Biochemist: The target is a YdhG-like domain-containing protein from Chitinophagaceae. Every structure and binding outcome we discuss is computed; nobody has measured an affinity to back them up.

Target sequence: MALSKHIHNPESVTAFIQNLAPEFALLITAVRQTILNADPRIGEHIKWNAPSFFYIGALPAFDAKTYQRDLLVIHTQKDIALLIFPTGDRIPDSRGILEGNYTDGRRMITIHNMQELQEKAKDLQALIQLWIQEITAKL

Starting antibody, numbered sequentially along each chain: VH: EVQLVESGGGLIQPGGSLRLSCAASGLTLIFNDMSWVRQAPGKGLEWVSVLQLVFGPKYAGSVKGRFTISRDNSKNTLYLQMNSLRAEDTAVYYCARLTGNSSFDVWGQGTTVTVSS VL: DIQMTQSPSSLSASVGDRVTITCRASQSISSYLNWYQQKPGKAPKLLIYAASYLGSGVPSRFSGSGSGTDFTLTISSLQPEDFATYYCQQGKSGSSITFGPGTKVDIK

Computed backbone of the complex, before any changes:
Amino acid sequence: MALSKHIHNPESVTAFIQNLAPEFALLITAVRQTILNADPRIGEHIKWNAPSFFYIGALPAFDAKTYQRDLLVIHTQKDIALLIFPTGDRIPDSRGILEGNYTDGRRMITIHNMQELQEKAKDLQALIQLWIQEITAKL
Amino acid sequence: EVQLVESGGGLIQPGGSLRLSCAASGLTLIFNDMSWVRQAPGKGLEWVSVLQLVFGPKYAGSVKGRFTISRDNSKNTLYLQMNSLRAEDTAVYYCARLTGNSSFDVWGQGTTVTVSS
Amino acid sequence: DIQMTQSPSSLSASVGDRVTITCRASQSISSYLNWYQQKPGKAPKLLIYAASYLGSGVPSRFSGSGSGTDFTLTISSLQPEDFATYYCQQGKSGSSITFGPGTKVDIK
């Protein structure tokens, strides 16, 4: 029986961030808000021991091992915001901001500081909106 | 346990200035997008301003150039500086948290501003 | 700016009634539509976000539906504490935030 569910839990993400070093916590908070602002149907929780983001709306039945509901996770090691998209290869990346070429389909965006976030924020949000369009195209 | 408490409202003449405060407890303002929303007597809700972490302050057209949103992180307090007040600014002013989903999920009880001769 | 309208402007209902309130946006807002309840002398309370998802602690008798321009709030069985004014609000990225004019639900 599956015990893990995609339940919108902003308090768990806030608690995670509050345990980070102060300046880094501000960066991770800013990344979090940028992601959430991209579409009102994006939820957040803790998955993979990190802030993770997913689509809260209805989807057709899918195999959980394909991560179809999962948008991204923020790995916070080494004071860098590493955004990992489990199905990043499915997103039309016309602006060329996704990094990596892993055969399992994952892709990344690396954000080192607030200036870099500000430069990438609009392209990140556009990418997320394309992801939403891709996963909802068959509804 | 999460509380927003507005203060600083009162009676003021047209052309005057007031500064509203919103003291937060149970949440930390530097980690949240915060907004002011007002309601004129007997009327509906009107968004006034938001202070966003990444994108900076934004204002409704009716108040742009006259109102300034800001915060003091050491006091965990949000402010609305209101200048060149007009009769149509008469309202209850609410402080509210704007979520990443573009909803207002936490509200204060409001402070009343009356602009009258 | 995106104008929001609501219908009806007011209604009278009895406890146990099913109540339906509609909200219309002047242009598509996708699912950027939220619903609030406000009682006299009190701050608004979030009921529904993203068109159809319940806010924290909101009873399941409240439901929302719609996308694009037409949205509905439904109260499946009206309770005494539900007599209030209901507002819709759009939050589409790149636009000013706007609220509907409100729908007052009164005791019959």

Biochemist: The first variant carries three swaps: heavy aspartate 33 to arginine, heavy asparagine 101 to methionine, and light tyrosine 49 to valine. What is that likely to do to binding?

Structural biologist: Likely diminish it, and by a large margin in the predictions. In the parent, the side chain of heavy Asn101 hydrogen-bonds to the backbone of the target's Pro40 and Ile42 and also rests against Pro40. Heavy Asp33 only grazes the target's Gln33, and light Tyr49 only grazes His8 and Ile56. The variant has no reliable modelled pose, so its new contacts can't be read. Arginine reverses the charge at heavy 33, which may hurt, but three swaps arrive together and none can be singled out. The starting design remains the parent.

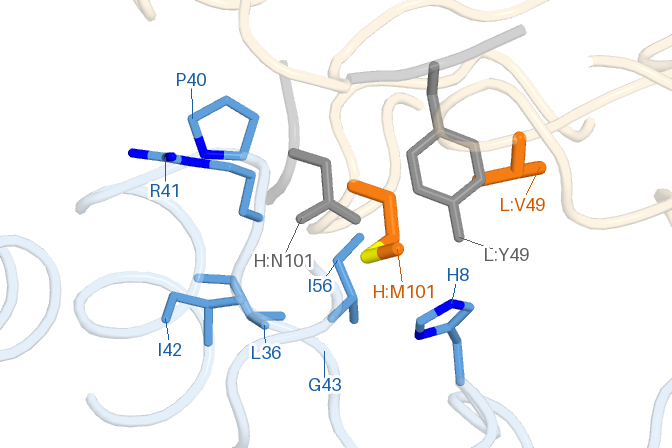
Close-up of heavy asparagine 101 to methionine and light tyrosine 49 to valine, with the old side chains in gray, the new ones in orange and target residues His8, Leu36, Pro40, Arg41, Ile42, Gly43 and Ile56 in blue. Throughout, dashed lines are the polar contacts of just the one model drawn; the text goes by what most predictions agree on, which may be fewer bonds.

Biochemist: Next, light tyrosine 32 to tryptophan, alone. Does it cost us anything in binding to the target?

Structural biologist: No, it is predicted to gain binding, and it becomes the new parent. Light Tyr32 makes a side-chain hydrogen bond to the backbone of the target's Ala38 and sits against Pro40. Tryptophan gives up that bond but covers Asn37, Ala38, Asp39 and Pro40. My inference is that the larger aromatic surface more than repays the lost bond. A backbone hydrogen bond between heavy Gly100 and the target's Asn37 also drops out of this model, evidently without spoiling the result.

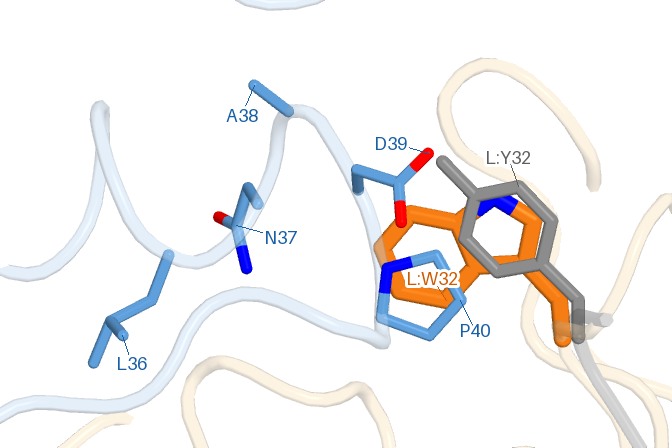
Close-up of light tyrosine 32 to tryptophan, with target residues Leu36, Asn37, Ala38, Asp39 and Pro40.

Biochemist: Now heavy asparagine 101 to proline together with light tyrosine 49 to aspartate. What does the pair do to the strength of the complex?

Structural biologist: It weakens it greatly, according to the predictions, so the tryptophan variant stays the parent. Heavy Pro101 lies against the target's Pro40 but can't replace the asparagine side chain's hydrogen bond to that residue's backbone. Light Asp49 holds no lasting contact, where tyrosine at least brushed His8 and Ile56. Heavy Val54 and Phe55 pick up contacts with Leu117, Gln118 and Lys122, yet the variant still falls far behind. The contacts don't say which swap is to blame.

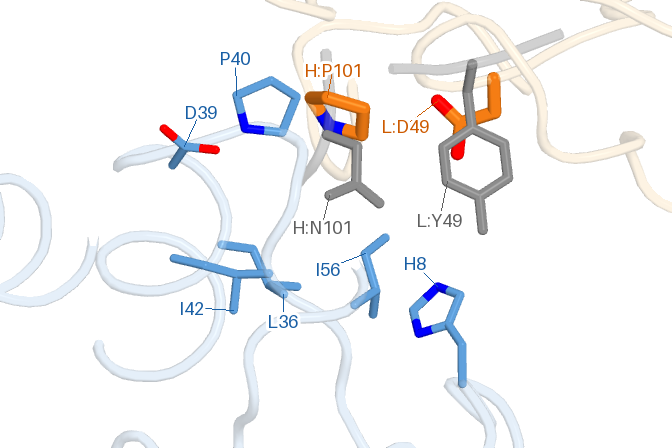
Close-up of heavy asparagine 101 to proline and light tyrosine 49 to aspartate, with target residues His8, Leu36, Asp39, Pro40, Ile42 and Ile56.

Biochemist: Two swaps in the second heavy loop: leucine 53 to isoleucine and phenylalanine 55 to lysine. Does this variant bind the target less well than the parent?

Structural biologist: Yes, much less well, by prediction, and the parent is unchanged. Heavy Leu53 sits on the target's Leu26, Thr29 and Ala30, while heavy Phe55 sits on Ala121. The model of the variant is too uncertain to show what replaces them. Lysine brings a positive charge to a spot where an aromatic ring met alanine, a plausible source of trouble, though the leucine swap came along with it.

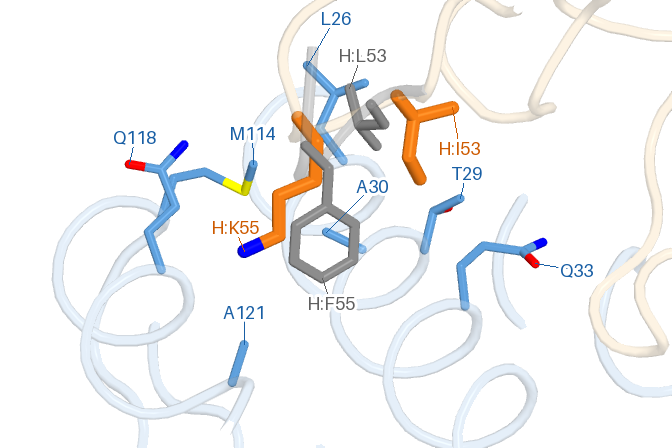
Close-up of heavy leucine 53 to isoleucine and heavy phenylalanine 55 to lysine, laid onto the earlier design's pose, with target residues Leu26, Thr29, Ala30, Gln33, Met114, Gln118 and Ala121.

Biochemist: Heavy valine 54 to asparagine, light tryptophan 32 to valine, and light tyrosine 53 to isoleucine. What is this set likely to do to binding?

Structural biologist: Likely diminish it, again by a large predicted margin, so the parent stands. Before the swaps, heavy Val54 meets the target's Ala30, light Trp32 spans Asn37 through Pro40, and light Tyr53 lies on Ile56. Afterward, no trustworthy pose emerges. Replacing tryptophan with valine gives up a broad aromatic surface, which probably matters, but the three effects can't be separated.

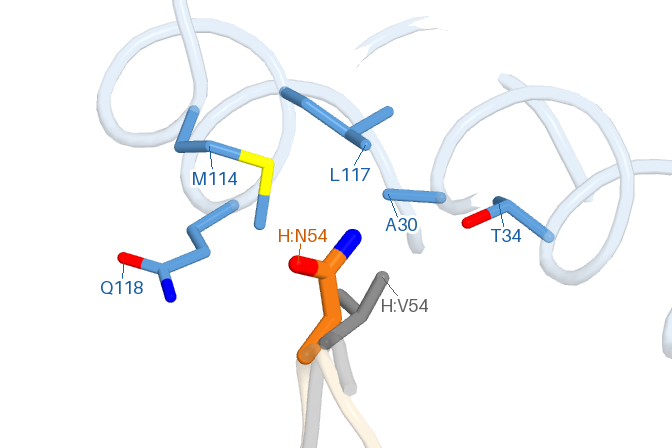
Close-up of heavy valine 54 to asparagine, laid onto the earlier design's pose, with target residues Ala30, Thr34, Met114, Leu117 and Gln118.

Biochemist: Heavy asparagine 101 to alanine, with light serine 30 to glycine. Does that cost us anything?

Structural biologist: No, the prediction is a gain, and this variant becomes the parent. Heavy Asn101 loses its side-chain hydrogen bond to the backbone of the target's Pro40, and alanine rests against that proline instead. Light Ser30 merely brushed Arg41, and glycine doesn't touch the target consistently. So the asparagine bond looks dispensable in this setting. Contacts alone don't explain the gain: proline at heavy 101 also met Pro40, in a variant that did far worse.

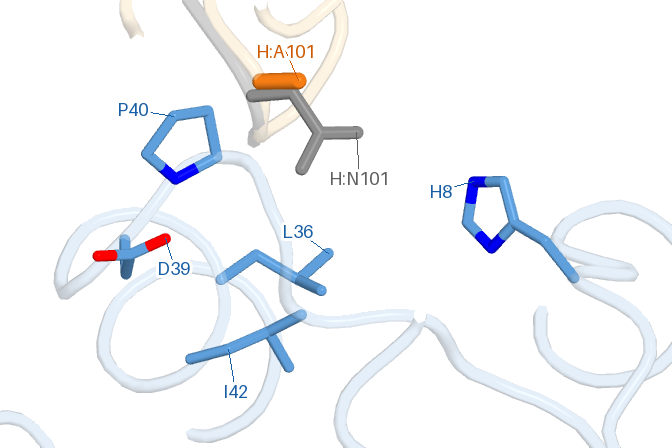
Close-up of heavy asparagine 101 to alanine, with target residues His8, Leu36, Asp39, Pro40 and Ile42.

Biochemist: A single swap, heavy leucine 53 to histidine. What does it do to the strength of the complex?

Structural biologist: It is predicted to weaken it severely, and the parent is kept. Heavy Leu53 packs against the target's Thr29; with histidine, the modelling no longer settles on a dependable pose. Since this is the only change, the loss belongs to it. The likely reason is polarity: histidine is a poorer stand-in for a greasy leucine side chain.

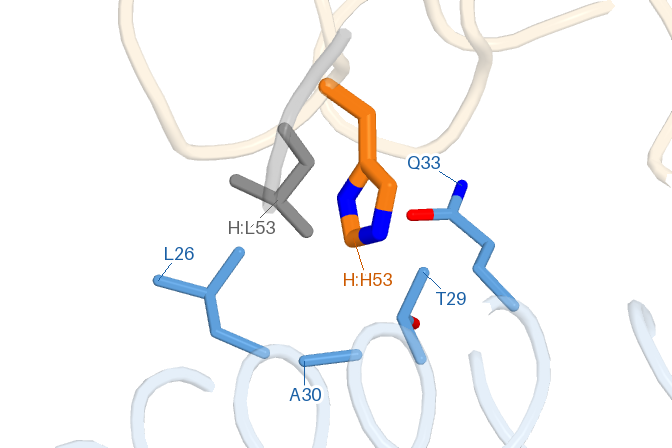
Close-up of heavy leucine 53 to histidine, laid onto the earlier design's pose, with target residues Leu26, Thr29, Ala30 and Gln33.

Biochemist: Heavy threonine 28 to isoleucine and heavy phenylalanine 31 to leucine. Does the variant bind less well than the parent?

Structural biologist: No, it is predicted to bind better, and it takes over as the parent. Heavy Thr28 hardly met the target's Gln18, whereas isoleucine lies firmly against it. Heavy Phe31 touched Gln18, Ala25 and Leu26; leucine keeps the last two and adds Thr29. Added nonpolar contact from isoleucine may help, but the swaps share the credit.

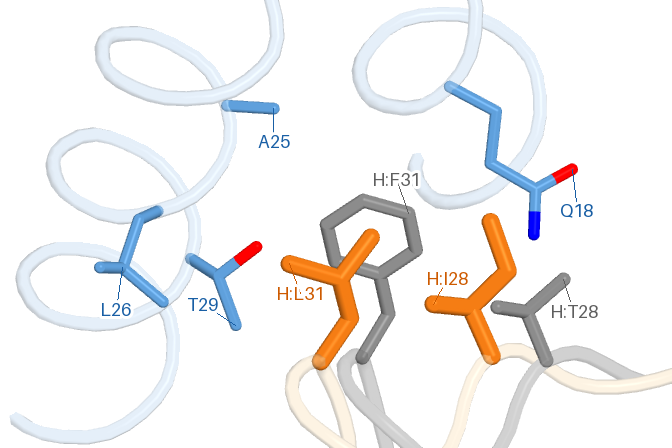
Close-up of heavy phenylalanine 31 to leucine and heavy threonine 28 to isoleucine, with target residues Gln18, Ala25, Leu26 and Thr29.

Biochemist: Heavy phenylalanine 55 to isoleucine, plus light serine 31 to methionine. What's the likely effect on binding?

Structural biologist: A large predicted loss, so the parent holds its place. In this parent, heavy Phe55 has only light contact with the target's Asn37 and Gln125, and light Ser31 sits against Arg41. The variant yields no pose worth interpreting. Isoleucine lacks phenylalanine's aromatic ring, which may count against it, but the methionine swap could equally be at fault.

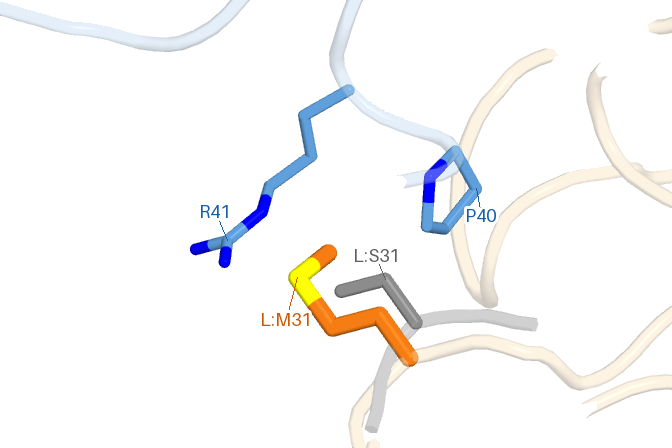
Close-up of light serine 31 to methionine, with target residues Pro40 and Arg41.

Biochemist: Heavy isoleucine 28 to tyrosine, heavy glycine 100 to threonine, and light tyrosine 49 to asparagine. Does this cost us any binding?

Structural biologist: Yes, a great deal is predicted to be lost, and the parent stays. Heavy Tyr28 loses the isoleucine's hold on the target's Gln18. Heavy Thr100 lies on Gln33 and Leu36, but the glycine's backbone hydrogen bond to Asn37 is gone. Light Asn49 makes no stable contact. Heavy Leu31 gains a backbone hydrogen bond to Gln33, while heavy Ile30, Leu53 and Ala101 let go of Leu26, Thr29 and Pro40. A side chain where glycine had none may be disruptive, though that is only one of three changes.

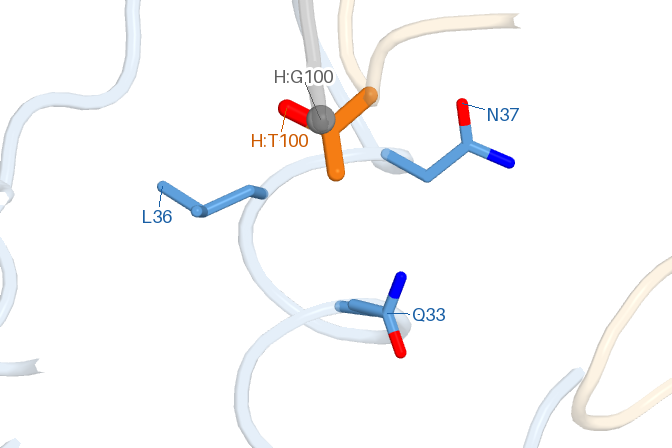
Close-up of heavy glycine 100 to threonine, with target residues Gln33, Leu36 and Asn37.

Biochemist: Two tyrosines: heavy aspartate 33 to tyrosine and heavy serine 102 to tyrosine. What do they do to the strength of the complex?

Structural biologist: They weaken it, by prediction, so the parent is retained. Yet the contacts look richer. Heavy Tyr33 packs on the target's Gln33, which aspartate only skimmed, and heavy Tyr102 packs on and hydrogen-bonds to Asn37, which serine hardly reached. Heavy Val54 gains Gln118 too. Nothing in the contacts accounts for the loss, a reminder that more contact needn't mean better predicted binding.

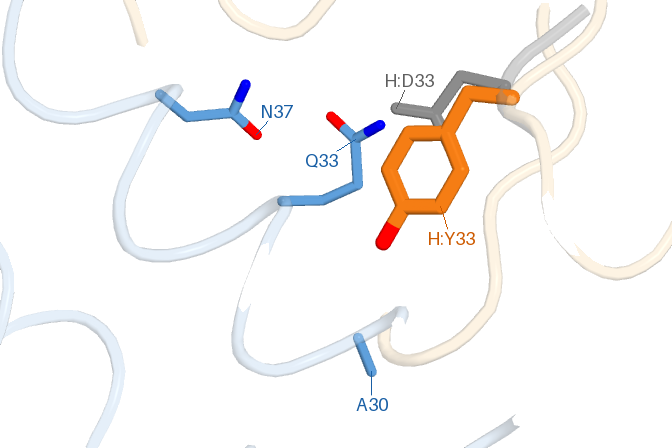
Close-up of heavy aspartate 33 to tyrosine, with target residues Ala30, Gln33 and Asn37.

Biochemist: Heavy aspartate 33 to arginine, heavy glycine 100 to glutamate, and heavy serine 102 to glycine. Is this variant a weaker binder than the parent?

Structural biologist: Yes, far weaker in the predictions, and the parent carries on. Heavy Arg33 makes only glancing contact with the target's Gln33 and Asn37. Heavy Glu100 keeps the backbone hydrogen bond to Asn37 and adds packing on Gln33 and Leu36, while heavy Gly102 has no durable contact. Heavy Leu31 and light Ser93 even gain hydrogen bonds, to Gln33 and Asn37. The contacts again fail to explain the drop, and the three swaps can't be untangled.

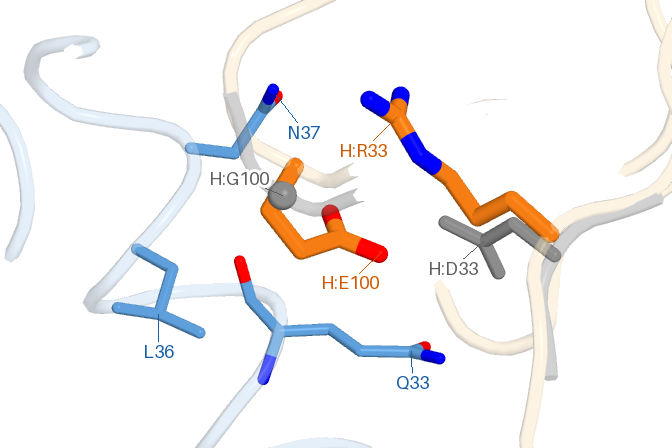
Close-up of heavy glycine 100 to glutamate and heavy aspartate 33 to arginine, with target residues Gln33, Leu36 and Asn37.

Biochemist: Heavy isoleucine 30 to valine, heavy aspartate 33 to glutamate, and light serine 93 to leucine. What is the trio likely to do?

Structural biologist: Likely enhance binding, so this variant becomes the parent. Heavy Val30 keeps the isoleucine's packing on the target's Leu26. Heavy Glu33 packs on and hydrogen-bonds to Gln33, where aspartate had only skimmed it. Light Leu93 just grazes Asn37 and Gln125. Heavy Leu53 also reaches Gln33, and heavy Val54 gains packing and a backbone hydrogen bond to Gln118. Glutamate keeps aspartate's charge on a longer side chain, a plausible contributor, but the gain belongs to the trio.

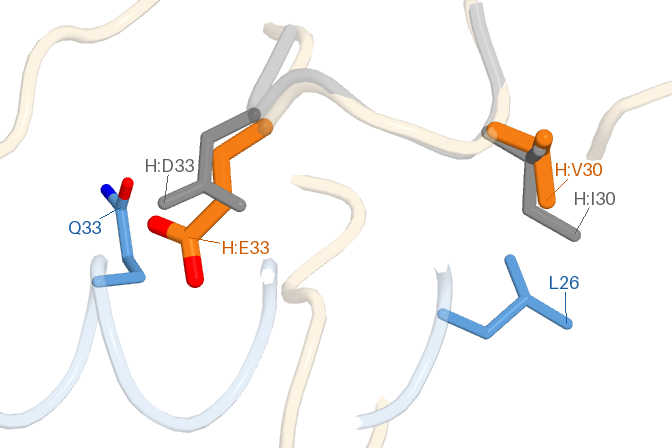
Close-up of heavy aspartate 33 to glutamate and heavy isoleucine 30 to valine, with target residues Leu26 and Gln33.

Biochemist: Heavy phenylalanine 55 to lysine, this time by itself. Does it cost us anything?

Structural biologist: Yes, a large share of the predicted binding, and the parent remains. Heavy Phe55 packs on the target's Gln118 and Ala121; lysine finds no settled contact. Heavy Glu33 loses its hydrogen bond to Gln33, and heavy Val54 its packing on Leu117. With one swap, the blame is clear: a charged, flexible chain probably can't replace the aromatic ring here.

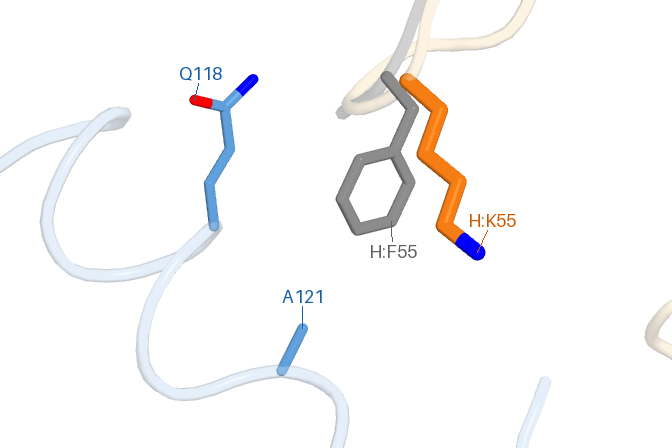
Close-up of heavy phenylalanine 55 to lysine, with target residues Gln118 and Ala121.

Biochemist: Heavy valine 30 to isoleucine with heavy leucine 31 to glycine. What happens to the strength of the complex?

Structural biologist: It drops, by prediction, and the parent keeps its place. Heavy Ile30 still packs on the target's Leu26, as valine did. Heavy Leu31 covered Ala25, Leu26 and Thr29, while glycine just brushes Thr29. Heavy Phe55 also loses Gln118. The missing leucine side chain is the likelier cause, though the variant doesn't isolate it.

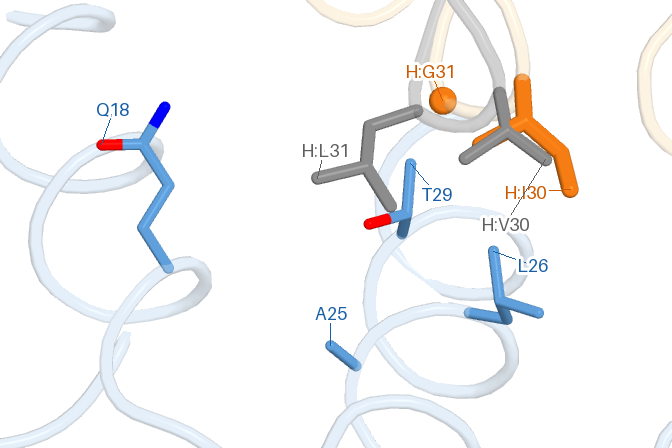
Close-up of heavy leucine 31 to glycine and heavy valine 30 to isoleucine, with target residues Gln18, Ala25, Leu26 and Thr29.

Biochemist: Heavy leucine 53 to threonine, alone. Does the variant bind as well as the parent?

Structural biologist: No, less well, the predictions say, so the parent is not replaced. Heavy Leu53 packs on the target's Thr29 and Gln33; threonine keeps only Thr29. The hydrogen bond from heavy Glu33 to Gln33 disappears as well. Threonine is smaller and more polar than leucine, which probably explains the weaker hold.

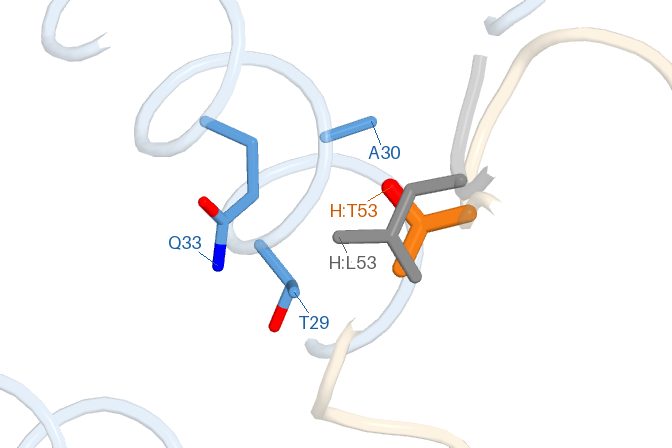
Close-up of heavy leucine 53 to threonine, with target residues Thr29, Ala30 and Gln33.

Biochemist: So which design finishes on top?

Structural biologist: The one with heavy Val30, heavy Glu33 and light Leu93, built on the earlier gains. It is predicted to bind far better than the starting design, with a confident modelled interface.

Final design: VH: EVQLVESGGGLIQPGGSLRLSCAASGLILVLNEMSWVRQAPGKGLEWVSVLQLVFGPKYAGSVKGRFTISRDNSKNTLYLQMNSLRAEDTAVYYCARLTGASSFDVWGQGTTVTVSS VL: DIQMTQSPSSLSASVGDRVTITCRASQSIGSWLNWYQQKPGKAPKLLIYAASYLGSGVPSRFSGSGSGTDFTLTISSLQPEDFATYYCQQGKLGSSITFGPGTKVDIK

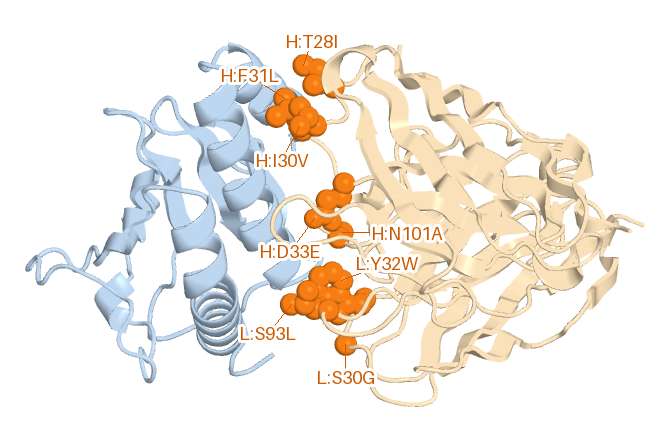
The whole final complex, with the target in pale blue, the binder in pale orange, and the side chains that differ from the start as orange spheres.

Biochemist: What does this target want from a binder?

Structural biologist: The predictions favor a nonpolar heavy-chain surface against the target's helices, with an aromatic light-chain patch beside it. The firmest lessons come from single swaps. Light 32 favors tryptophan, spread over Asn37 to Pro40. Heavy 53 favors leucine on Thr29 and Gln33; histidine and threonine both lose ground. Heavy 55 favors phenylalanine near Gln118 and Ala121, and lysine there is to be avoided.

Other lessons are softer, because swaps came together. Heavy 28, 30 and 31 appear to suit isoleucine, valine and leucine, facing Gln18, Ala25, Leu26 and Thr29. Heavy 54 does well as valine against Ala30, Leu117 and Gln118. At heavy 33, glutamate appears in a gain, while both arginine variants and the tyrosine one fall back. Heavy 101 seems content with a small alanine by Pro40.

The predictions also favor leaving heavy Gly100 and light Tyr49 alone, since every variant that changed either one did far worse, always with other swaps present. And don't judge by contact count: several variants gained contacts and still lost predicted binding.